# Tuning a minibinder against a Bacteroidota NTF2 family protein

The target is a nuclear transport factor 2 (NTF2) family protein from Bacteroidota, possibly a single domain of it. Its binding site spans several strands, a helix and nearby loops, and mixes hydrophobic, polar and charged side chains.

Target sequence: MKKILFLACILKCGFLFSQSLSITPPENYSQEPFGAVASGIDKKEILAVIDQFMLAVNTKDKSIFDAILYKGINRIVTNIDKDGSGSSVVIDNDQSISLRMNPKTSEQFRERYWDAKVLTDGFIASVWAPYDFYLNGSFSHCGVDLFYLVKTDKAWKIAHFGYTRNKNCN

The binder is a helical miniprotein of 68 residues that meets the site mainly through its first helix.

Starting binder: SLSPQERFADIRYHLDQVVDRLAAEGKFSPSDEQIEAAKRELAEIAKGEYPDVTDAEIDEVVRRQFGR

Computed backbone of the complex, before any changes:
Amino acid sequence: MKKILFLACILKCGFLFSQSLSITPPENYSQEPFGAVASGIDKKEILAVIDQFMLAVNTKDKSIFDAILYKGINRIVTNIDKDGSGSSVVIDNDQSISLRMNPKTSEQFRERYWDAKVLTDGFIASVWAPYDFYLNGSFSHCGVDLFYLVKTDKAWKIAHFGYTRNKNCN
Amino acid sequence: SLSPQERFADIRYHLDQVVDRLAAEGKFSPSDEQIEAAKRELAEIAKGEYPDVTDAEIDEVVRRQFGR
């Protein structure tokens, strides 16, 4: 009698200290529009925008960015130090782009990406893309590119992006 | 040891972080004084990585970035 009452009290007290806001999906909702892995034409169109982003970087062509970027976007750059610590900065991409696209330099940029993961509901999208970057044929850094896209009238556009920068990819 | 091209790319990697900090502070057209401060910061970082790095090497990386 006393032993059972004490055990029930301990179990009840344990549950009062933590509650999750994450739930099982409501059964009465259509599940199709939530978190679909991109396929078909949407995936092709989204990755075509990512390919244009890489072309803009590699050719230093601001006019390509003007075509594929949504308005008033930021970029978030996360540097990973040798000790594994990270630091992040938020940069107004539109106002800062000339610091990256200096037309007086002949330096060759080569950004490549692989194994891109694409999620979409047909109106917004995310792209997670491992990448590396070379300067004049020499390795500079690697990381992950993360893109947030929105579907405008007939075109996907990048509304936000960020990336990690890491020297230790080997 | 690194080739000259590899060393240039590594020093530029550090300069890009300094430039990103300037941009995050709203300094999209940095003054000559801000460029000289960035050069001093870069030299400190680069000499920590490459004790034999020359001022000429630092100056060339900075010049390529800013045009001066």
């Amino acid at each position: 009698m006393k032993k059972i009452l004490f055990l029930a009290c301990i179990l009840k007290c344990g549950f009062l200290f933590s509650q999750s806001l994450s739930i099982t999906p409501p059964e009465n909702y259509s599940q199709e529009p939530f978190g679909a892995v991109a396929s078909g034409i949407d995936k092709k169109e989204i990755l075509a925008v990512i390919d244009q982003f890489m072309l803009a970087v590699n050719t230093k062509d601001k006019s390509i960015f003007d075509a594929i970027l949504y308005k008033g976007i930021n970029r978030i750059v996360t540097n990973i130090d040798k000790d594994g610590s990270g630091s992040s900065v938020v940069i107004d991409n539109d106002q800062s782009i000339s610091l990256r696209m200096n037309p007086k330099t002949s330096e060759q940029f080569r950004e490549r990406y692989w194994d891109a993961k694409v999620l979409t509901d047909g109106f917004i999208a995310s792209v997670w893309a491992p990448y590396d970057f070379y300067l004049n044929g020499s390795f500079s850094h690697c990381g992950v590119d993360l893109f947030y896209l929105v579907k405008t009238d007939k075109a996907w556009k990048i509304a936000h992006f960020g990336y990690t920068r890491n020297k230790n990819c080997n | 040891s690194l080739s000259p091209q590899e060393r240039f790319a590594d020093i530029r990697y550090h300069l890009d972080q300094v430039v990103d900090r300037l941009a995050a502070e709203g300094k999209f057209s940095p003054s000559d004084e801000q460029i000289e401060a960035a050069k001093r910061e870069l030299a400190e970082i680069a000499k920590g990585e490459y004790p034999d790095v020359t001022d000429a090497e630092i100056d060339e990386v900075v010049r390529r970035q800013f045009g001066r």

All structures and effects on binding described here are computer predictions, not measurements. Each mutant is made from the running best and compared with it.

## 1. R12A

Binder R12, in the first helix, forms a salt bridge with target E107 and rests against L135. Can a small alanine take its place?

Computed binding goes down sharply. A12 only grazes L135 and cannot pair with E107, and binder Q65 loses its hydrogen bond to the target's L99 backbone. The position probably needs more reach or polarity than a methyl group offers.

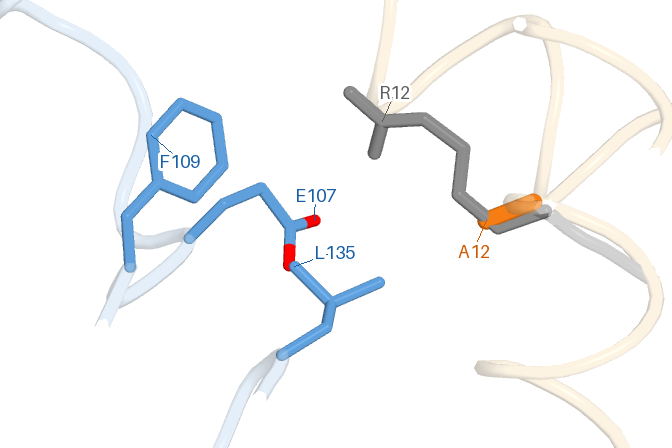
R12A beside target E107, F109 and L135, with the old side chain gray, the new one orange and the target's residues blue. The close-ups each come from a single predicted structure, whose polar contacts are dashed; the text follows the consensus of the predictions, so the two can differ.

## 2. F28K

Binder F28 sits in the loop after the first helix, against target D92, Q95 and S96. What happens when its ring becomes a charged lysine?

The mutant is expected to be a much weaker binder. K28 touches Q95 and S98 but makes no salt bridge with D92. A flexible, charged chain is likely a poor substitute for a broad ring here.

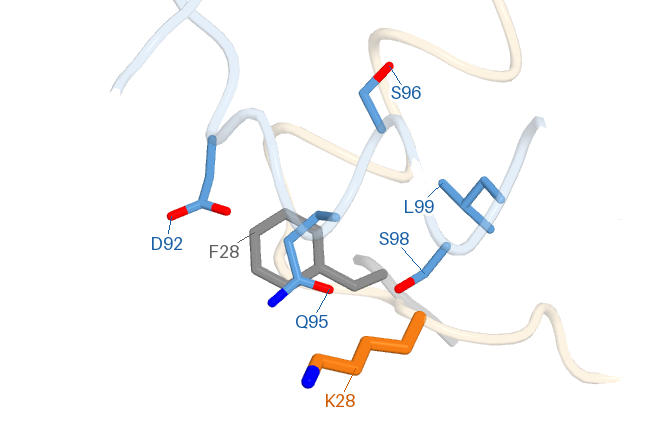
F28K with target D92, Q95, S96, S98 and L99.

## 3. D10E

Binder D10, in the first helix, forms a salt bridge with target K167. Does lengthening the acid by one carbon matter?

The predicted effect is positive, and D10E joins the running best. E10 keeps the bridge, while binder F8 now touches target E107 and binder R64 forms a salt bridge with it. The extra reach may let the binder settle more comfortably.

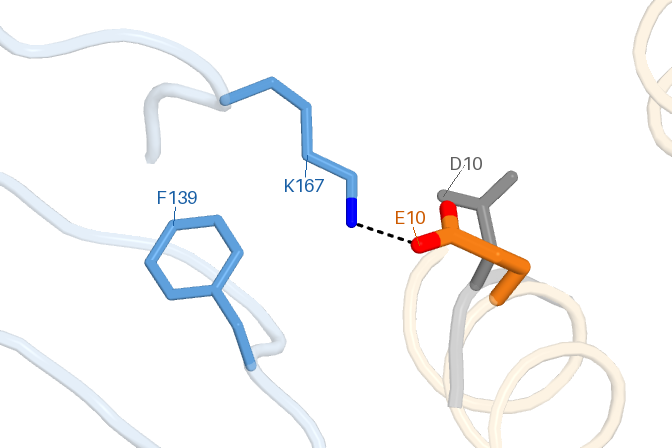
D10E with target F139 and K167.

## 4. D20T

In the first helix, binder D20 forms salt bridges with target R75 and R100 and lies against I91. How does a neutral threonine fare there?

It comes out far behind in the prediction, with no reliable placement on the target. Two arginines probably need a negative partner, which a hydroxyl cannot supply.

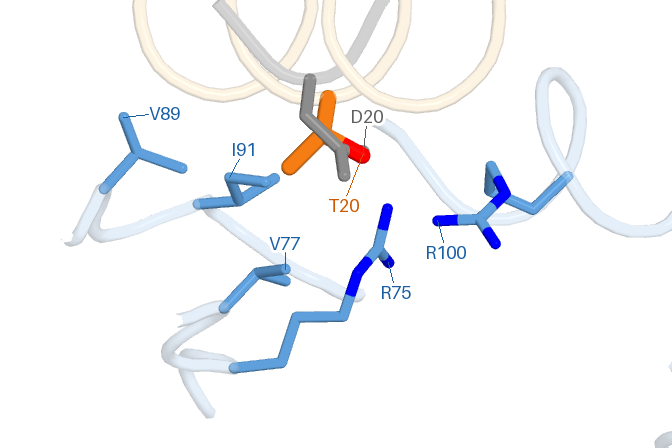
D20T, laid onto the earlier design's pose, with target R75, I91 and R100.

## 5. R12H

In the running best, binder R12 leans on target L135 but no longer bridges to E107. What does histidine do in this setting?

Computed binding is essentially unchanged, and R12 stays. H12 also leans on L135, so a polar ring seems an adequate stand-in for arginine.

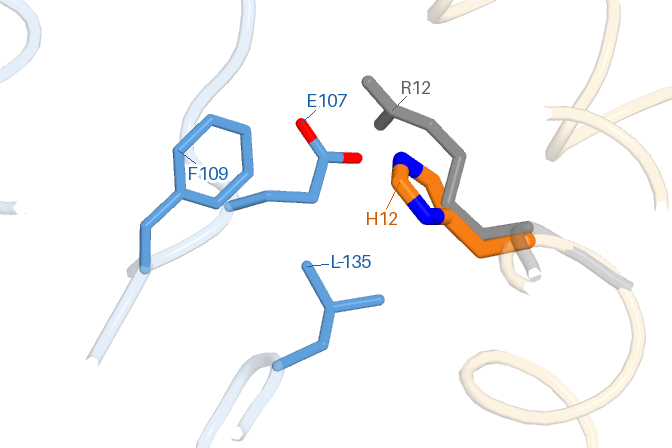
R12H with target E107, F109 and L135.

## 6. R12L

Binder R12's contact, target L135, is hydrophobic. Would a leucine suit that neighbor?

The mutation is predicted to weaken binding. L12 touches L135, but binder Y13 loses a hydrogen bond to target N79, and binder D20 its bridge to R75. With acidic E107 nearby, a purely hydrophobic side chain may be a poor match.

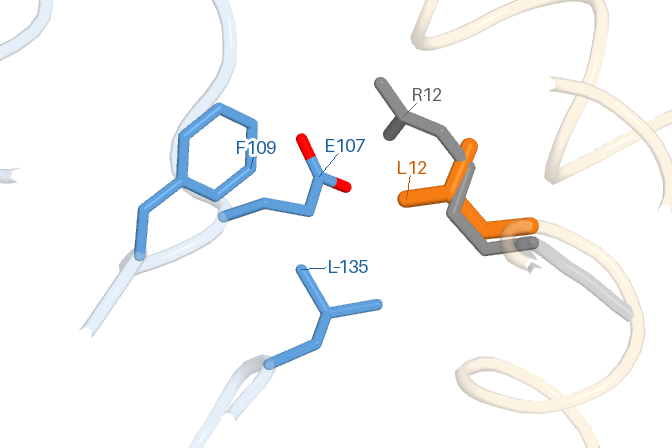
R12L with target E107, F109 and L135.

## 7. F28Y

Binder F28 now lies against target Q95 and S96. What follows from adding a hydroxyl to its ring?

The two designs come out level in the prediction, and F28 is kept. Y28 touches I91 and Q95 and hydrogen-bonds to the D92 backbone. The ring probably does the work, while the new bond may merely replace one with water.

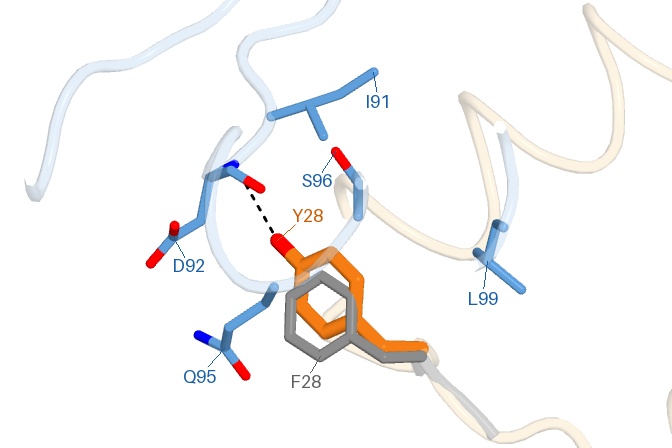
F28Y with target I91, D92, Q95 and S96.

## 8. D16N

Binder D16, midway along the first helix, sits against target R100. Can asparagine, similar in shape but uncharged, do the same job?

Computed binding falls steeply, and the model cannot settle on a bound arrangement. Since the shape hardly changes, losing the negative charge near target R100 and R165 is the likely cause.

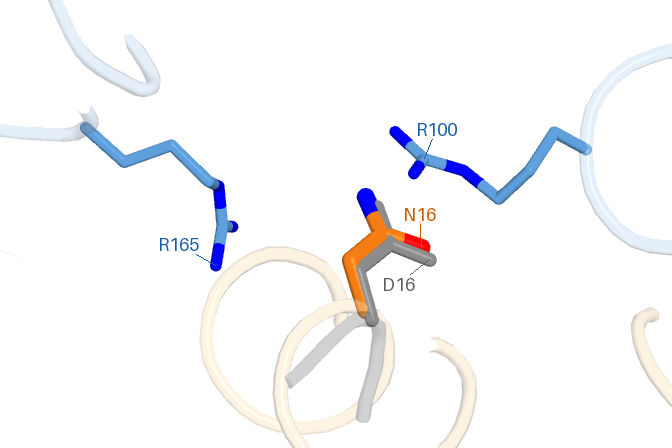
D16N, laid onto the earlier design's pose, with target R100 and R165.

## 9. D16H

Histidine offers a larger, polar ring where binder D16 meets target R100. How does it compare?

The predicted effect is strongly negative, again without a dependable complex. Like asparagine, histidine can form hydrogen bonds but lacks the negative charge these arginines seem to require.

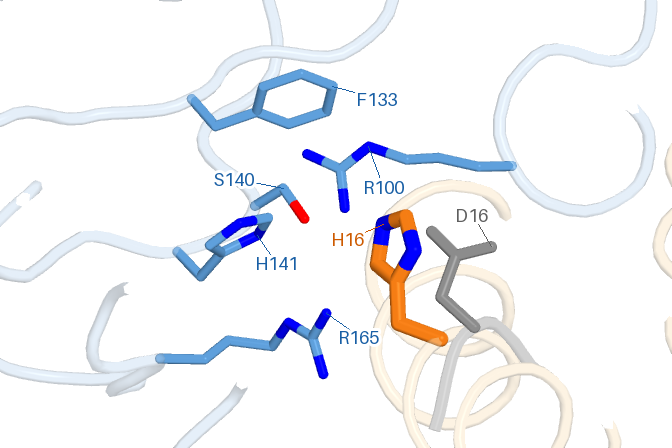
D16H with target R100, H141 and R165.

## 10. R12Y

Binder R12 rests on target L135, with F109 close by. What does a tyrosine make of these surroundings?

This mutant comes out behind in the prediction. Y12 reaches both F109 and L135, but binder Q17 and A24 lose touch with target N79 and V89. The bulky ring may gain local contact by shifting the rest of the helix.

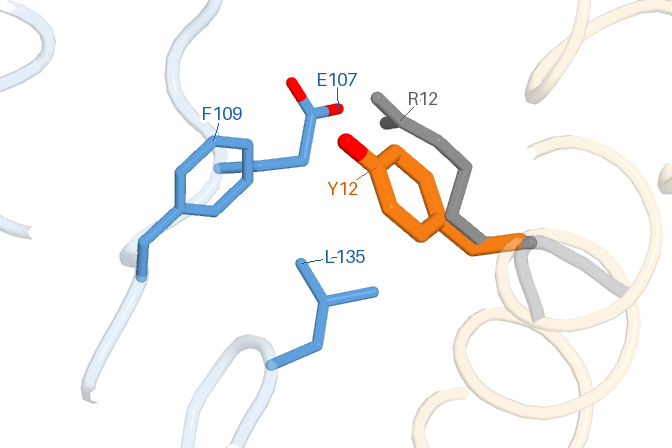
R12Y with target E107, F109 and L135.

## 11. A23L

Binder A23, late in the first helix, only brushes target I91 and S96. What happens with a larger leucine there?

The mutation is predicted to strengthen binding, so the running best now carries D10E+A23L. L23 nestles against I91, Q95 and L99, and binder F28 and P30 also meet L99. Filling this largely hydrophobic gap apparently outweighs the losses, which include binder D20's bridge to target R75.

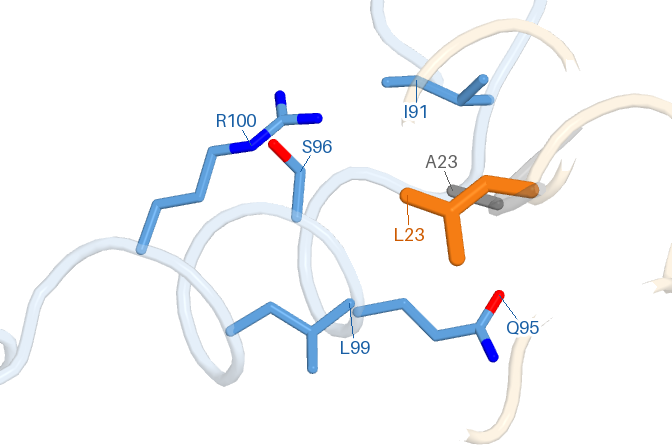
A23L with target I91, Q95, S96 and L99.

## 12. R12F

With L23 in place, binder R12 still touches target L135. How does phenylalanine, a ring without polar groups, perform?

The mutant is expected to be a weaker binder. F12 contacts F109 and L135, while binder L23 loses target Q95 and binder P30 loses L99. As with tyrosine, local packing seems to come at a cost farther along the interface.

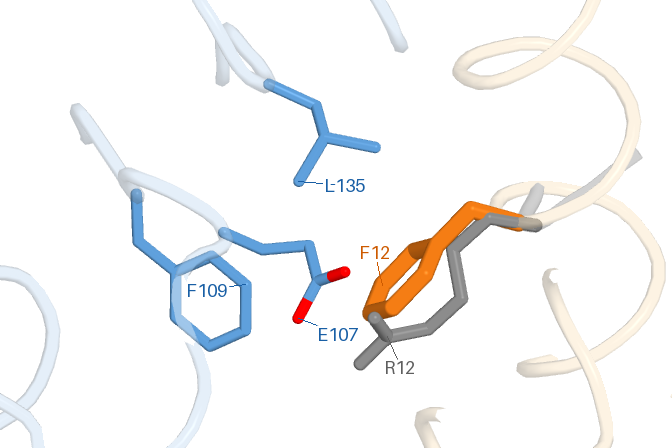
R12F with target E107, F109 and L135.

## 13. R12Y

Tyrosine again replaces binder R12 beside target L135, this time in the design carrying L23. Does the background change the answer?

Computed binding goes down here too. Y12 touches F109 and L135 as before, while binder F28 and P30 leave target L99. The drop in both backgrounds suggests that tyrosine itself is a poor fit.

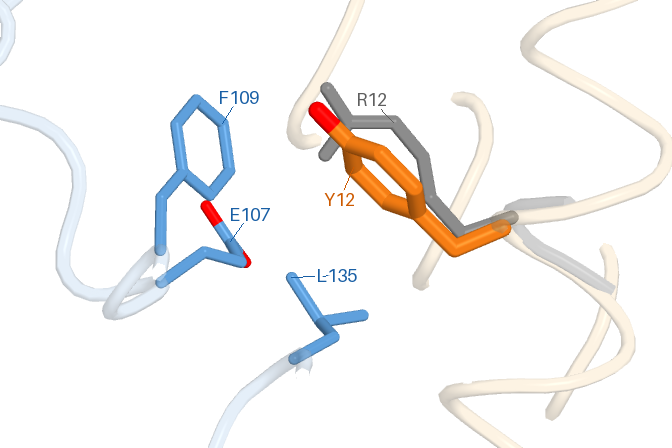
R12Y in the design carrying L23, with target E107, F109 and L135.

## 14. D20N

Binder D20 now touches target I91 and forms a salt bridge with R100. Is its neutral amide counterpart enough?

The mutation is predicted to weaken binding severely, leaving no trustworthy docked structure. Asparagine nearly matches aspartate in shape, so this result, alongside D20T, points to the charge.

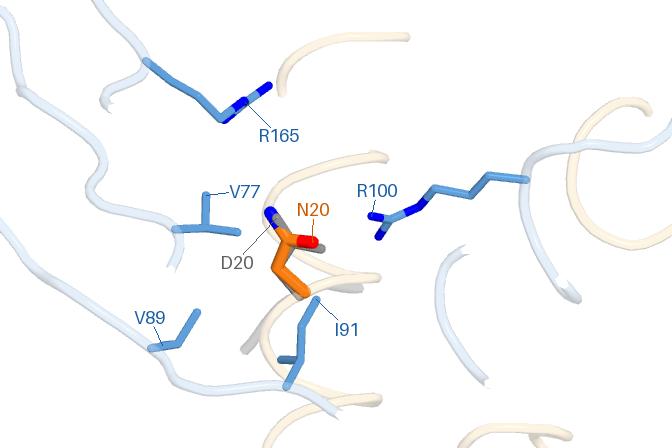
D20N with target I91, R100 and R165.

## 15. Y13E

Binder Y13, in the first helix, lies against target H141, R165 and K167 and hydrogen-bonds to N79 and the R165 backbone. How does glutamate do among these basic neighbors?

The predicted effect is heavily negative, and the binder's position becomes uncertain. An attractive charge probably cannot replace the ring's broad packing and the reach of its hydroxyl.

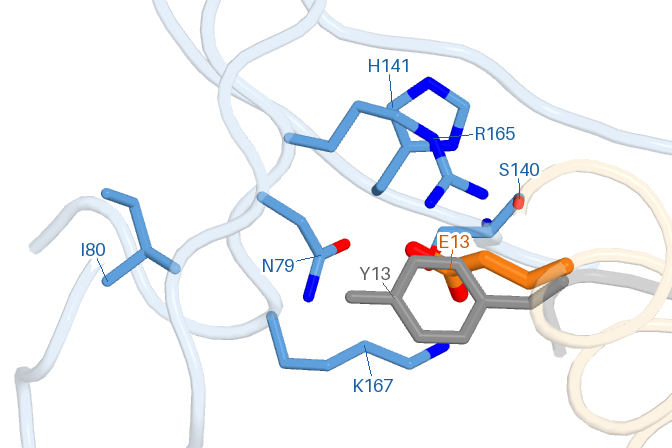
Y13E, laid onto the earlier design's pose, with target N79, H141, R165 and K167.

## 16. D20R

Arginine puts a long, positive side chain where binder D20 meets target I91 and R100. What does the reversal do?

This mutant falls far behind in the prediction, with no credible binding geometry. It removes the acid, as threonine and asparagine did, and may also repel R100.

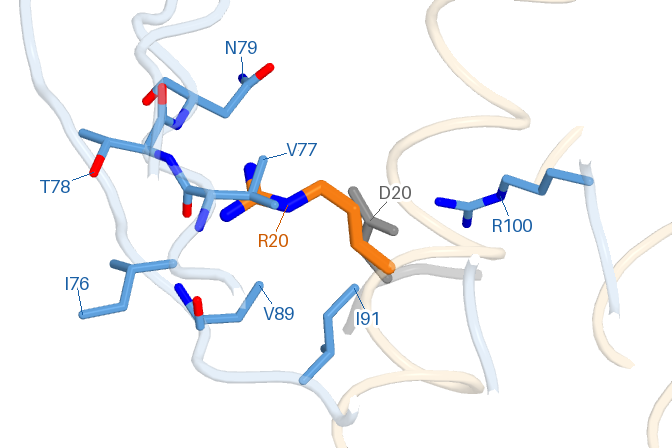
D20R with target V77, V89, I91 and R100.

## What this target wants

The best design carries D10E+A23L and is expected to be a much stronger binder than the start, with a confidently predicted interface.

Final binder: SLSPQERFAEIRYHLDQVVDRLLAEGKFSPSDEQIEAAKRELAEIAKGEYPDVTDAEIDEVVRRQFGR

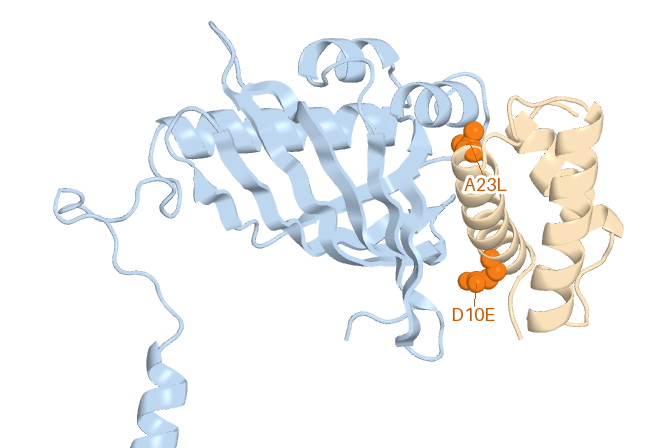
The final complex, with the target pale blue, the binder pale orange and the side chains that differ from the start as orange spheres.

The predictions favor an interface centered on binder Y13, D16 and D20. The tyrosine lies across target H141, R165 and K167 and hydrogen-bonds to N79, while both aspartates pair with target R100.

Around this core, they favor glutamate at binder position 10 for target K167, leucine at 23 for target I91 and L99, and phenylalanine or tyrosine at 28. At position 12, beside target L135, arginine and histidine fare about equally.

The predictions argue against neutral or positive replacements for the two aspartates, glutamate at 13, lysine at 28, and alanine, leucine, phenylalanine or tyrosine at 12. Extra hydrophobic bulk is expected to help in the gap at 23, but an added contact alone does not ensure stronger predicted binding.